Researcher: The target is the RNA polymerase sigma-70 factor from Balneolaceae.

Target sequence: MHDSAKPTREDLLRWAQKTRLGDHTAFKKLFKHFHAPLCEFVFKYVKNKQSAEDIVQRLFLDIYEKGNNWNPRNNVKTYIYTSARNQALNYLRDNKKHISASAIDKTMHSILQHSHIEEEQHARDLRQAIQKAYGEMPEQRRLIFLLSRESDLTYKEISSVLDISIKTVETQMGRALKALRKELHYFFSLVKN

Starting minibinder: MLTLTLTAVQLALAFLDAKERGDEEAEERYREQARRFKRRIEEASGETREVIRELLRFFFPPD

Co-folded model of the target and the binder:
């Protein structure tokens, strides 16, 4: 399997500057490079695949329309993730929360009939426990956790993206894991019995 | 016997306990166990596999 080389920071900066000048090819290269990871990032926050797609597409349309007024400076990756975060936050403020569990239940109905009943019940209960811990986290803590675990950003990069201290990132990660640990202990005690 | 789901939770909790007490040898043992366990779950049903992957990713980030 042939791996494509990742663009360097200099490649991304060059594509960004050409995009500012209206270069459609450079714009396409930026879009293709960031599309999938940004959709995954936004999806973990908004929990809706179509909404994540819409947010990422709107982010890139905004970049294109700004032209010369778009200025990612020396760190295109950080700028784009910060913009995606802001657009996800705007979506959540202006729109309803995610799809209810009922749609998921219909899909699972046909799967759970005669095999792995105990396993599938435990999996469903675990998903609910994770979602509860996740939904009860303050918005900033949840975002820090996602950037670290899903987007492979270092604490320093997260600090830059969210404009907070590295110490705050460390503290919030610890609190996120503690909250999840609490929910997992509760879940385990309930299903083990 | 624990299900795959309960096994994953037990492993995550054990890793967190080792990390809290600073037991780096135990942390590495649990990280290796998680790596092997990830290979075992690939043949589980879609939902079970996905929720276990999500749990393990929170505590055992990819290499």
């Amino acid at each position: 399997m042939h791996d494509s080389a990742k663009p360097t920071r200099e490649d991304l900066l060059r594509w960004a500057q050409k995009t500012r000048l209206g270069d459609h090819t450079a714009f396409k290269k930026l879009f293709k490079h960031f599309h999938a990871p940004l959709c995954e990032f936004v999806f973990k926050y908004v929990k809706n695949k179509q909404s994540a797609e819409d947010i990422v597409q709107r982010l890139f349309l905004d970049i294109y329309e700004k032209g010369n007024n778009w200025n990612p400076r020396n760190n295109v990756k950080t700028y784009i993730y910060t913009s995606a975060r802001n657009q996800a936050l705007n979506y959540l403020r202006d729109n309803k929360k995610h799809i209810s569990a009922s749609a998921i239940d219909k899909t699972m109905h046909s799967i759970l009939q005669h095999s792995h009943i105990e396993e599938e019940q435990h999996a469903r209960d675990l998903r609910q426990a994770i979602q509860k811990a996740y939904g009860e986290m303050p918005e900033q803590r949840r975002l820090i956790f996602l950037l670290s675990r899903e987007s492979d950003l270092t604490y320093k990069e997260i600090s830059s993206v969210l404009d907070i201290s590295i110490k705050t990132v460390e503290t919030q990660m610890g609190r996120a894991l503690k909250a999840l640990r609490k929910e997992l202990h509760y879940f385990f005690s309930l299903v083990k019995n | 016997m624990l299900t795959l789901t309960l096994t994953a939770v037990q492993l995550a909790l054990a890793f967190l306990d080792a990390k809290e007490r600073g037991d780096e040898e135990a942390e590495e043992r649990y990280r290796e166990q998680a790596r092997r366990f990830k290979r075992r779950i690939e043949e589980a049903s879609g939902e079970t596999r996905e929720v276990i992957r999500e749990l393990l990713r929170f505590f055992f980030p990819p290499d």

Modeller: All structures and binding outcomes here are computed predictions, not experimental measurements.

Researcher: The first step changes binder Phe58 to Trp. The phenylalanine rests against target Ile130, Phe145, Arg149 and Leu180. What happens?

Modeller: Predicted binding is unchanged, so Phe58 stays. Tryptophan keeps the backbone hydrogen bond to target Arg149, trades packing there for Tyr134, and hydrogen-bonds to Glu150. The site seems to accept a larger ring without rewarding it.

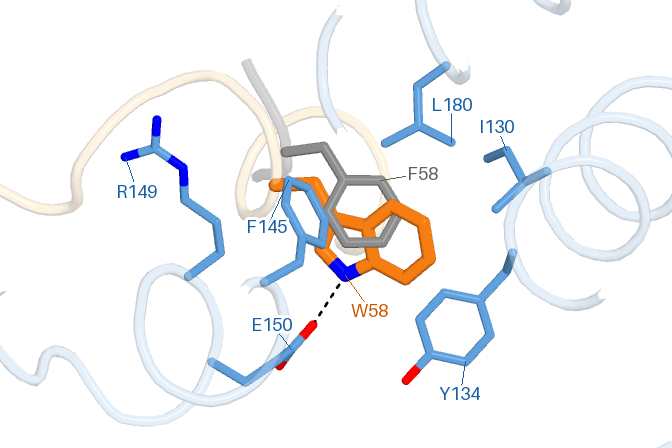
Binder Phe58 to Trp, with the old side chain gray, the new one orange, and target Ile130, Tyr134, Phe145, Arg149, Glu150 and Leu180 blue. Dashes in these pictures mark polar contacts in a single prediction; some don't hold up in repeat predictions, and the text doesn't count them.

Researcher: What about binder Leu6 to Ala, in the first helix? The leucine contacts target His122, Phe187, Phe188 and Val191.

Modeller: Predicted binding is improved, and Ala6 enters the running best. Alanine only grazes target Phe187, Phe188 and Val191. Binder Leu2 now reaches target Phe188, while binder Phe58 loses its packing against target Arg149. A small side chain may let this end of the helix settle better.

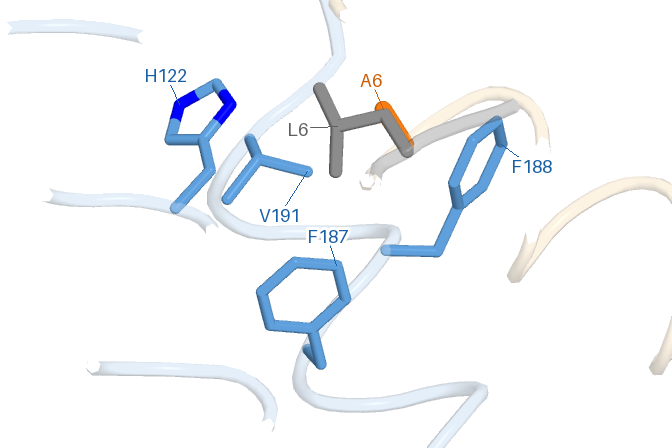
Binder Leu6 to Ala, beside target His122, Phe187, Phe188 and Val191.

Researcher: Further along that helix, binder Leu13 lies against target Arg181, Leu184 and His185. How does Leu13 to Asn fare?

Modeller: The calculation disfavors it, so Leu13 remains. Asparagine hydrogen-bonds to target Arg181, but the leucine's packing disappears, as do some contacts near the binder's N-terminus. Polar bonds probably cannot replace the nonpolar cover over target Leu184.

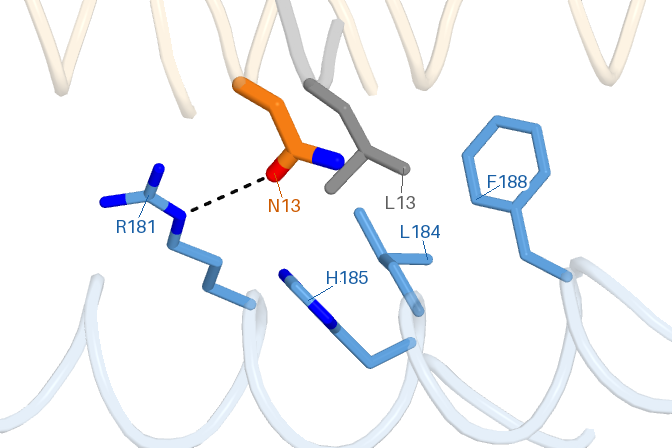
Binder Leu13 to Asn, with target Arg181, Leu184, His185 and Phe188.

Researcher: Binder Glu20, also in the first helix, forms a salt bridge with target Arg181. What does Glu20 to Asp do?

Modeller: It is predicted to be beneficial and is carried forward. The salt bridge persists, while binder Leu13 loses contact with that arginine. The shorter acid may hold the charge pair with less flexibility, though the contacts alone do not explain the gain.

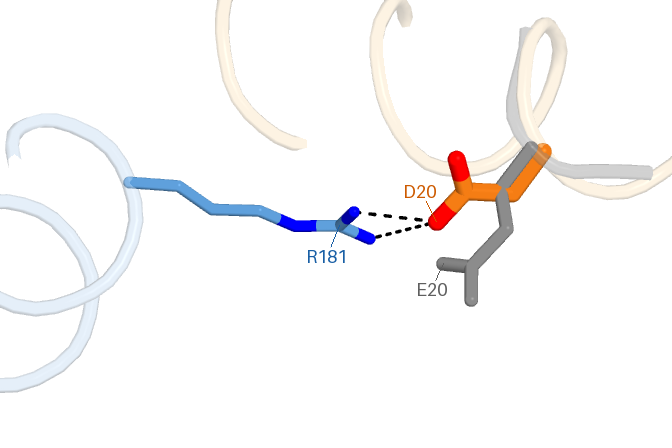
Binder Glu20 to Asp, with target Arg181.

Researcher: In the third helix, binder Thr48 touches target Glu119. And Thr48 to Ser?

Modeller: That substitution is predicted to be neutral, and the running best keeps threonine. Serine touches the same glutamate, suggesting that the methyl group adds little in this design.

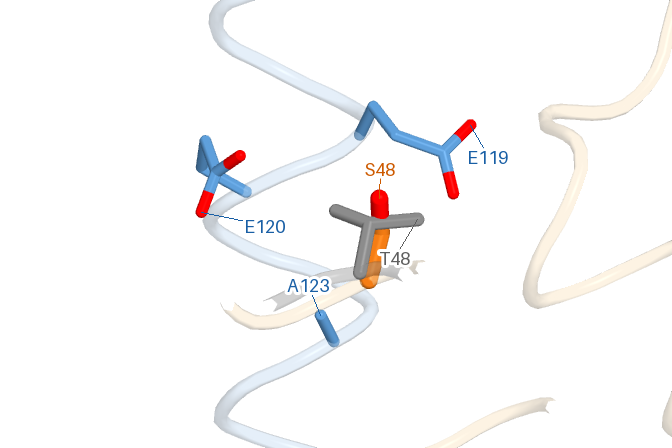
Binder Thr48 to Ser, near target Glu119, Glu120 and Ala123.

Researcher: Binder Ala6 lightly brushes target His122, Phe187, Phe188 and Val191. What comes of Ala6 to Lys?

Modeller: Predicted binding is greatly reduced, so Ala6 stays. Lysine lies against target His122 and Val191 and hydrogen-bonds to the Val191 backbone, but binder Leu2 loses target Phe188. That contact is also absent with leucine at position 6, so bulk may be the problem, perhaps worsened by a charge in a largely nonpolar patch.

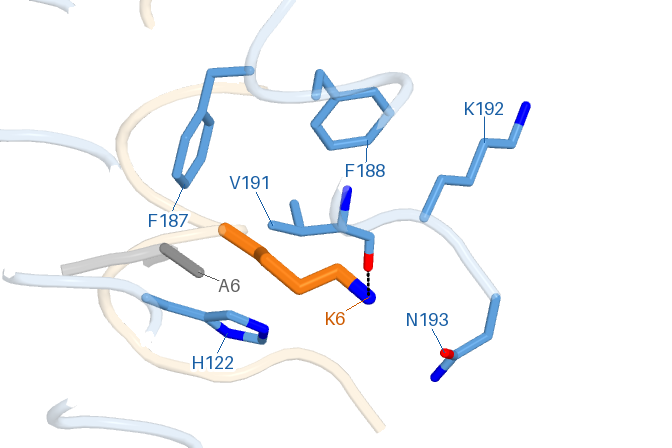
Binder Ala6 to Lys, with target His122, Phe187, Phe188 and Val191.

Researcher: The next step combines binder Ala6 to Arg with Asp20 to Pro. The alanine skims that same patch, and the aspartate pairs with target Arg181. What is the result?

Modeller: The pair is strongly disfavored by the calculation, and neither is kept. The binder cannot be placed reliably, so its contacts are unknown. Arginine could crowd the patch, while proline removes an acid and could distort the helix, but their effects cannot be separated.

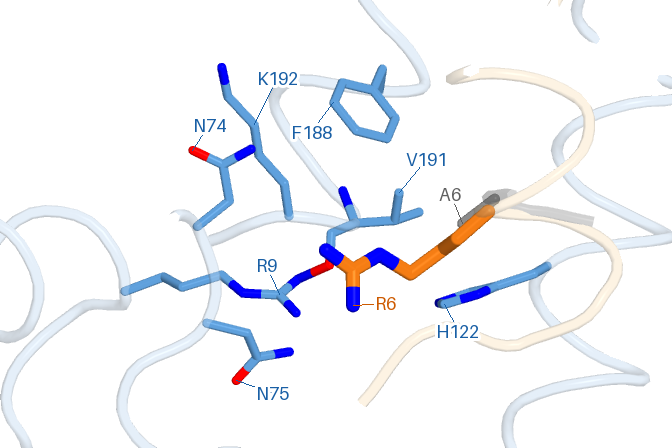
Binder Ala6 to Arg, overlaid on the earlier design's pose, with target residues including His122, Phe188, Val191 and Lys192.

Researcher: Binder Glu54, in the third helix, makes a salt bridge with target Arg127 but sits near the like charge of Glu150. How about Glu54 to Tyr?

Modeller: Predicted binding is about the same, and Glu54 is retained. Tyrosine meets target Ile130 and Tyr134 and hydrogen-bonds to Glu150. These gains may be offset by losing the salt bridge and the contact between binder Phe58 and target Ile130.

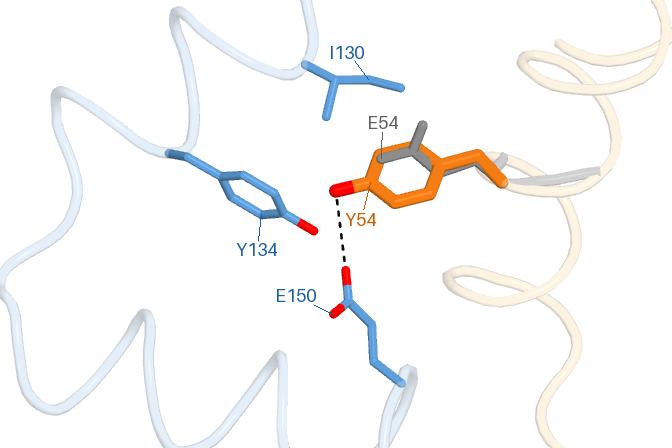
Binder Glu54 to Tyr, with target Ile130, Tyr134 and Glu150.

Researcher: One turn away, binder Val51 nestles against target Ala123, Leu126 and Arg127. What does Val51 to Ile give?

Modeller: It is predicted to be deleterious, so valine stays. Isoleucine touches the same residues, leaving no obvious cause in the contacts. The space may be too tight for an extra carbon.

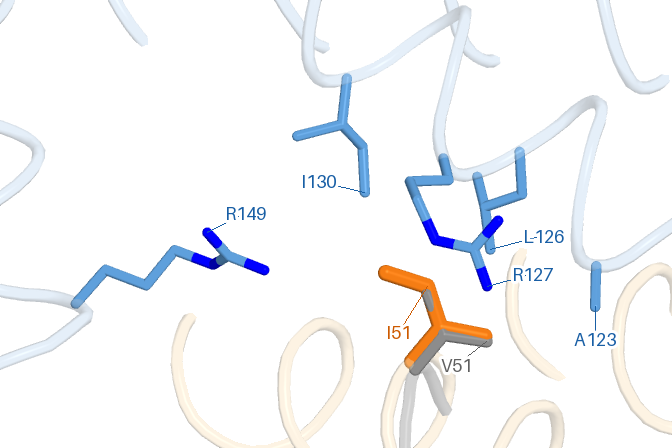
Binder Val51 to Ile, with target residues including Ala123, Leu126 and Arg127.

Researcher: Suppose binder Thr48 to Ser comes together with Phe58 to Ile. The threonine touches target Glu119, and the ring now contacts target Ile130, Tyr134, Phe145, Arg149 and Leu180.

Modeller: The calculation favors the pair, and both join the running best. Ser48 adds a hydrogen bond to target Glu119, while Ile58 keeps target Phe145, Leu180 and the backbone bond to Arg149. Binder Glu47 gains a salt bridge with target Arg127, and binder Glu54 a hydrogen bond to target Tyr134. Since Ser48 alone is neutral, Ile58 probably matters, perhaps by reseating the third helix, though it may need the serine to do so here.

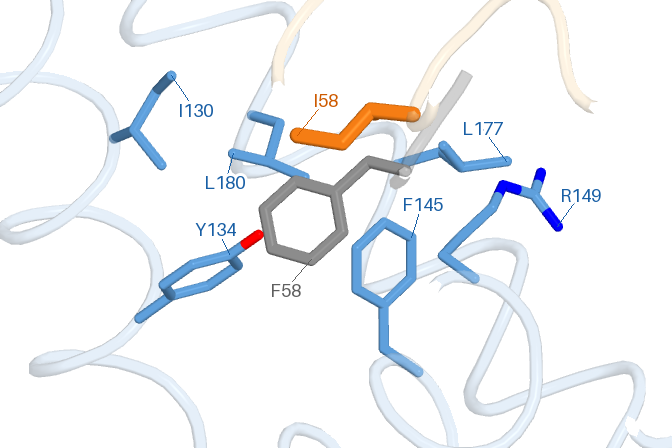
Binder Phe58 to Ile, among target Ile130, Tyr134, Phe145, Arg149, Leu177 and Leu180.

Researcher: Binder Ala44 sits in a loop without any lasting target contact. What about Ala44 to Leu?

Modeller: Predicted binding improves, and Leu44 is kept. The leucine itself just brushes target Ile111, but binder Leu4 gains target Met108 and Ile111, and binder Gln33 reaches target Ser100. The benefit may be indirect, with a broader nonpolar surface engaging this stretch of the target.

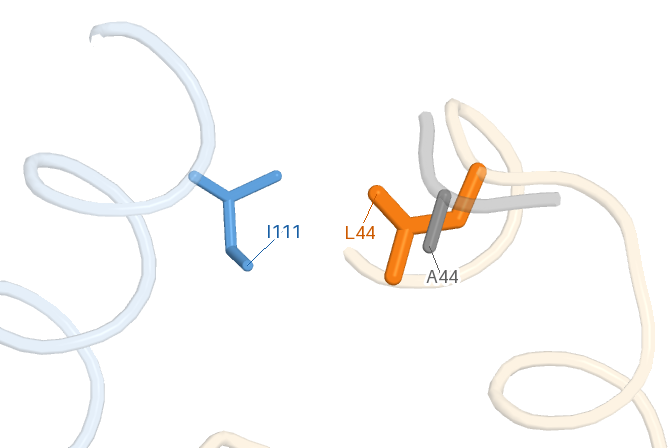
Binder Ala44 to Leu, near target Ile111.

Researcher: Binder Asp20 still pairs with target Arg181. How does Asp20 to Leu fare?

Modeller: Predicted binding is reduced, so Asp20 remains. Leucine hardly reaches the arginine, and the new contacts of binder Leu4 and Gln33 vanish. Binder Leu13 regains target Arg181, but that apparently does not make up for the missing charge pair.

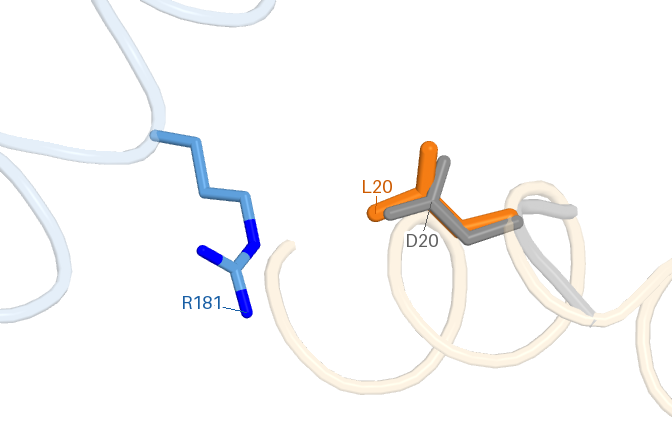
Binder Asp20 to Leu, with target Arg181.

Researcher: Binder Thr7, in the first helix, makes glancing contact with target Ile104 and Thr107. And Thr7 to Gln?

Modeller: The substitution is predicted to be neutral and is not adopted. Glutamine finds no steady partner, and binder Leu4 and Gln33 again lose their recent contacts. Position 7 looks peripheral, and those contacts may not be essential.

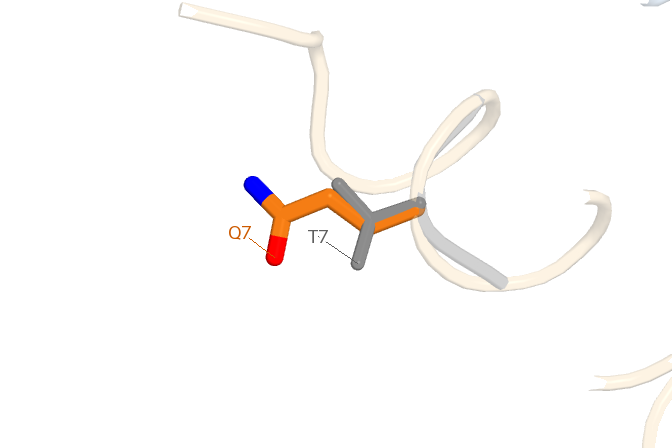
Binder Thr7 to Gln, with no target residue close enough to be drawn.

Researcher: In the same helix, binder Val9 sits among target Leu126, Leu184, Phe187 and Phe188. What follows from Val9 to Leu?

Modeller: It is predicted to be strongly deleterious, and Val9 stays. Leucine loses target Leu184 and picks up Val191. The binder shifts, and its Leu2 and Thr3 lose contacts with target Phe188, Glu118 and His122. The pocket probably fits valine so closely that a longer side chain displaces the helix.

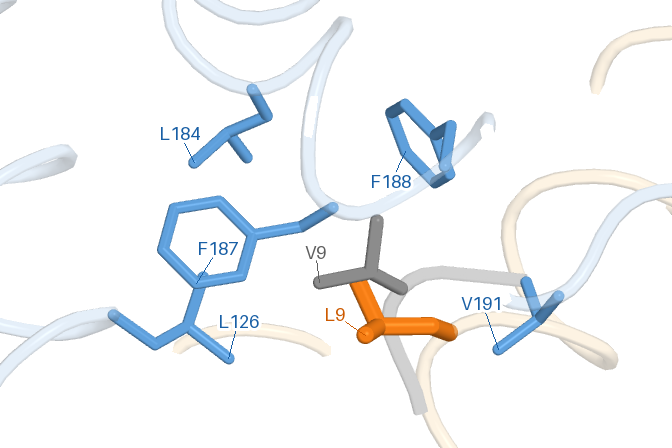
Binder Val9 to Leu, among target Leu126, Leu184, Phe187, Phe188 and Val191.

Researcher: What about binder Val51 to Ala, where valine still meets target Ala123, Leu126 and Arg127?

Modeller: Predicted binding is unchanged, so the running best keeps Val51. Alanine gives up target Leu126, and the pose shifts, bringing binder Glu54 and Ile58 against target Ile130, which may compensate. This site seems to tolerate less bulk more readily than more.

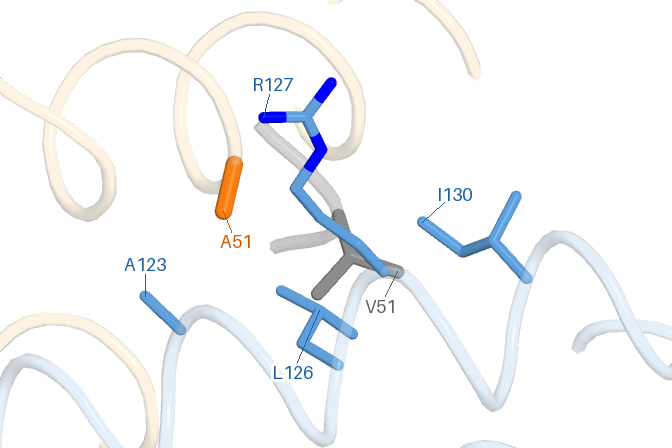
Binder Val51 to Ala, with target Ala123, Leu126, Arg127 and Ile130.

Researcher: Binder Ser48 lies against target Glu119. What does Ser48 to Thr do?

Modeller: It is favored by the calculation, and Thr48 is carried forward. Threonine touches the same glutamate, and binder Gln33 loses target Ser100, neither of which explains the gain. The opposite exchange is neutral in an earlier design, so the preference may depend on the substitutions made since.

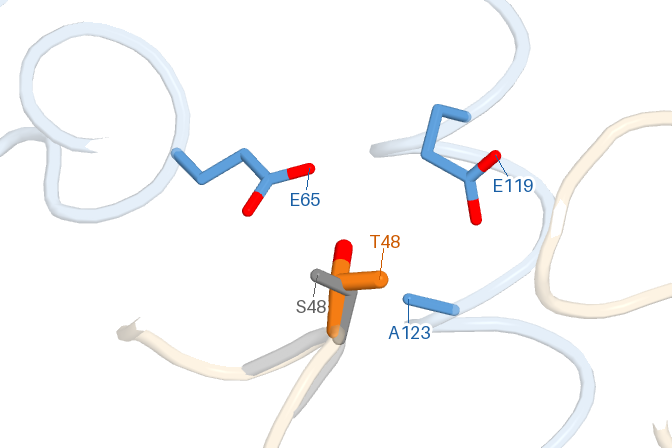
Binder Ser48 to Thr, near target Glu65, Glu119 and Ala123.

Researcher: Which design comes out best overall?

Modeller: The one carrying Leu6 to Ala, Glu20 to Asp, Ala44 to Leu and Phe58 to Ile. Its predicted binding is greatly improved over the start, and its interface is modelled with confidence.

Final sequence: MLTLTATAVQLALAFLDAKDRGDEEAEERYREQARRFKRRIEELSGETREVIRELLRIFFPPD

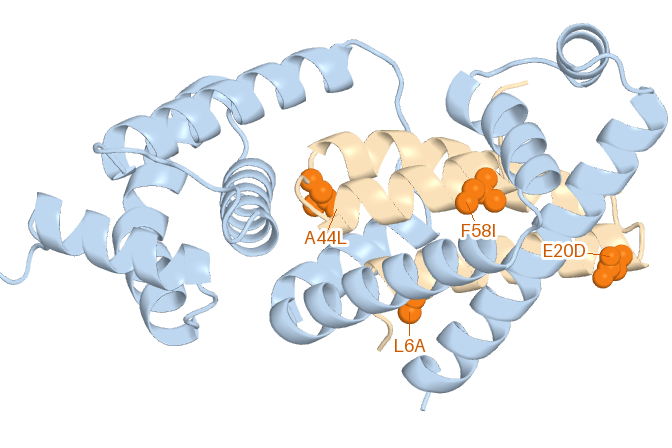
The whole final complex, with the target pale blue, the binder pale orange, and side chains that differ from the start as orange spheres.

Researcher: What does this target want from a binder?

Modeller: The predictions favor a closely fitted nonpolar core. Binder Val9 and Leu13 cover the target patch around Leu184 and Phe188, while binder Val51, Leu55, Ile58 and Phe59 cover target Leu126, Ile130, Phe145, Leu177 and Leu180. The binder does best with a small residue at 6, leucine at 44 and, in this setting, threonine at 48. Position 58 need not be aromatic.

Around that core, the favored design pairs binder Asp17 and Asp20 with target Arg181, and binder Glu47 and Glu54 with target Arg127. Binder Thr3 and Thr5 hydrogen-bond to target His122 and Glu119, respectively.

The predictions argue against long or positively charged side chains at binder position 6, enlarging the valines at 9 and 51, making 13 polar, or removing the acid at 20. A good fit appears to matter more than extra bulk.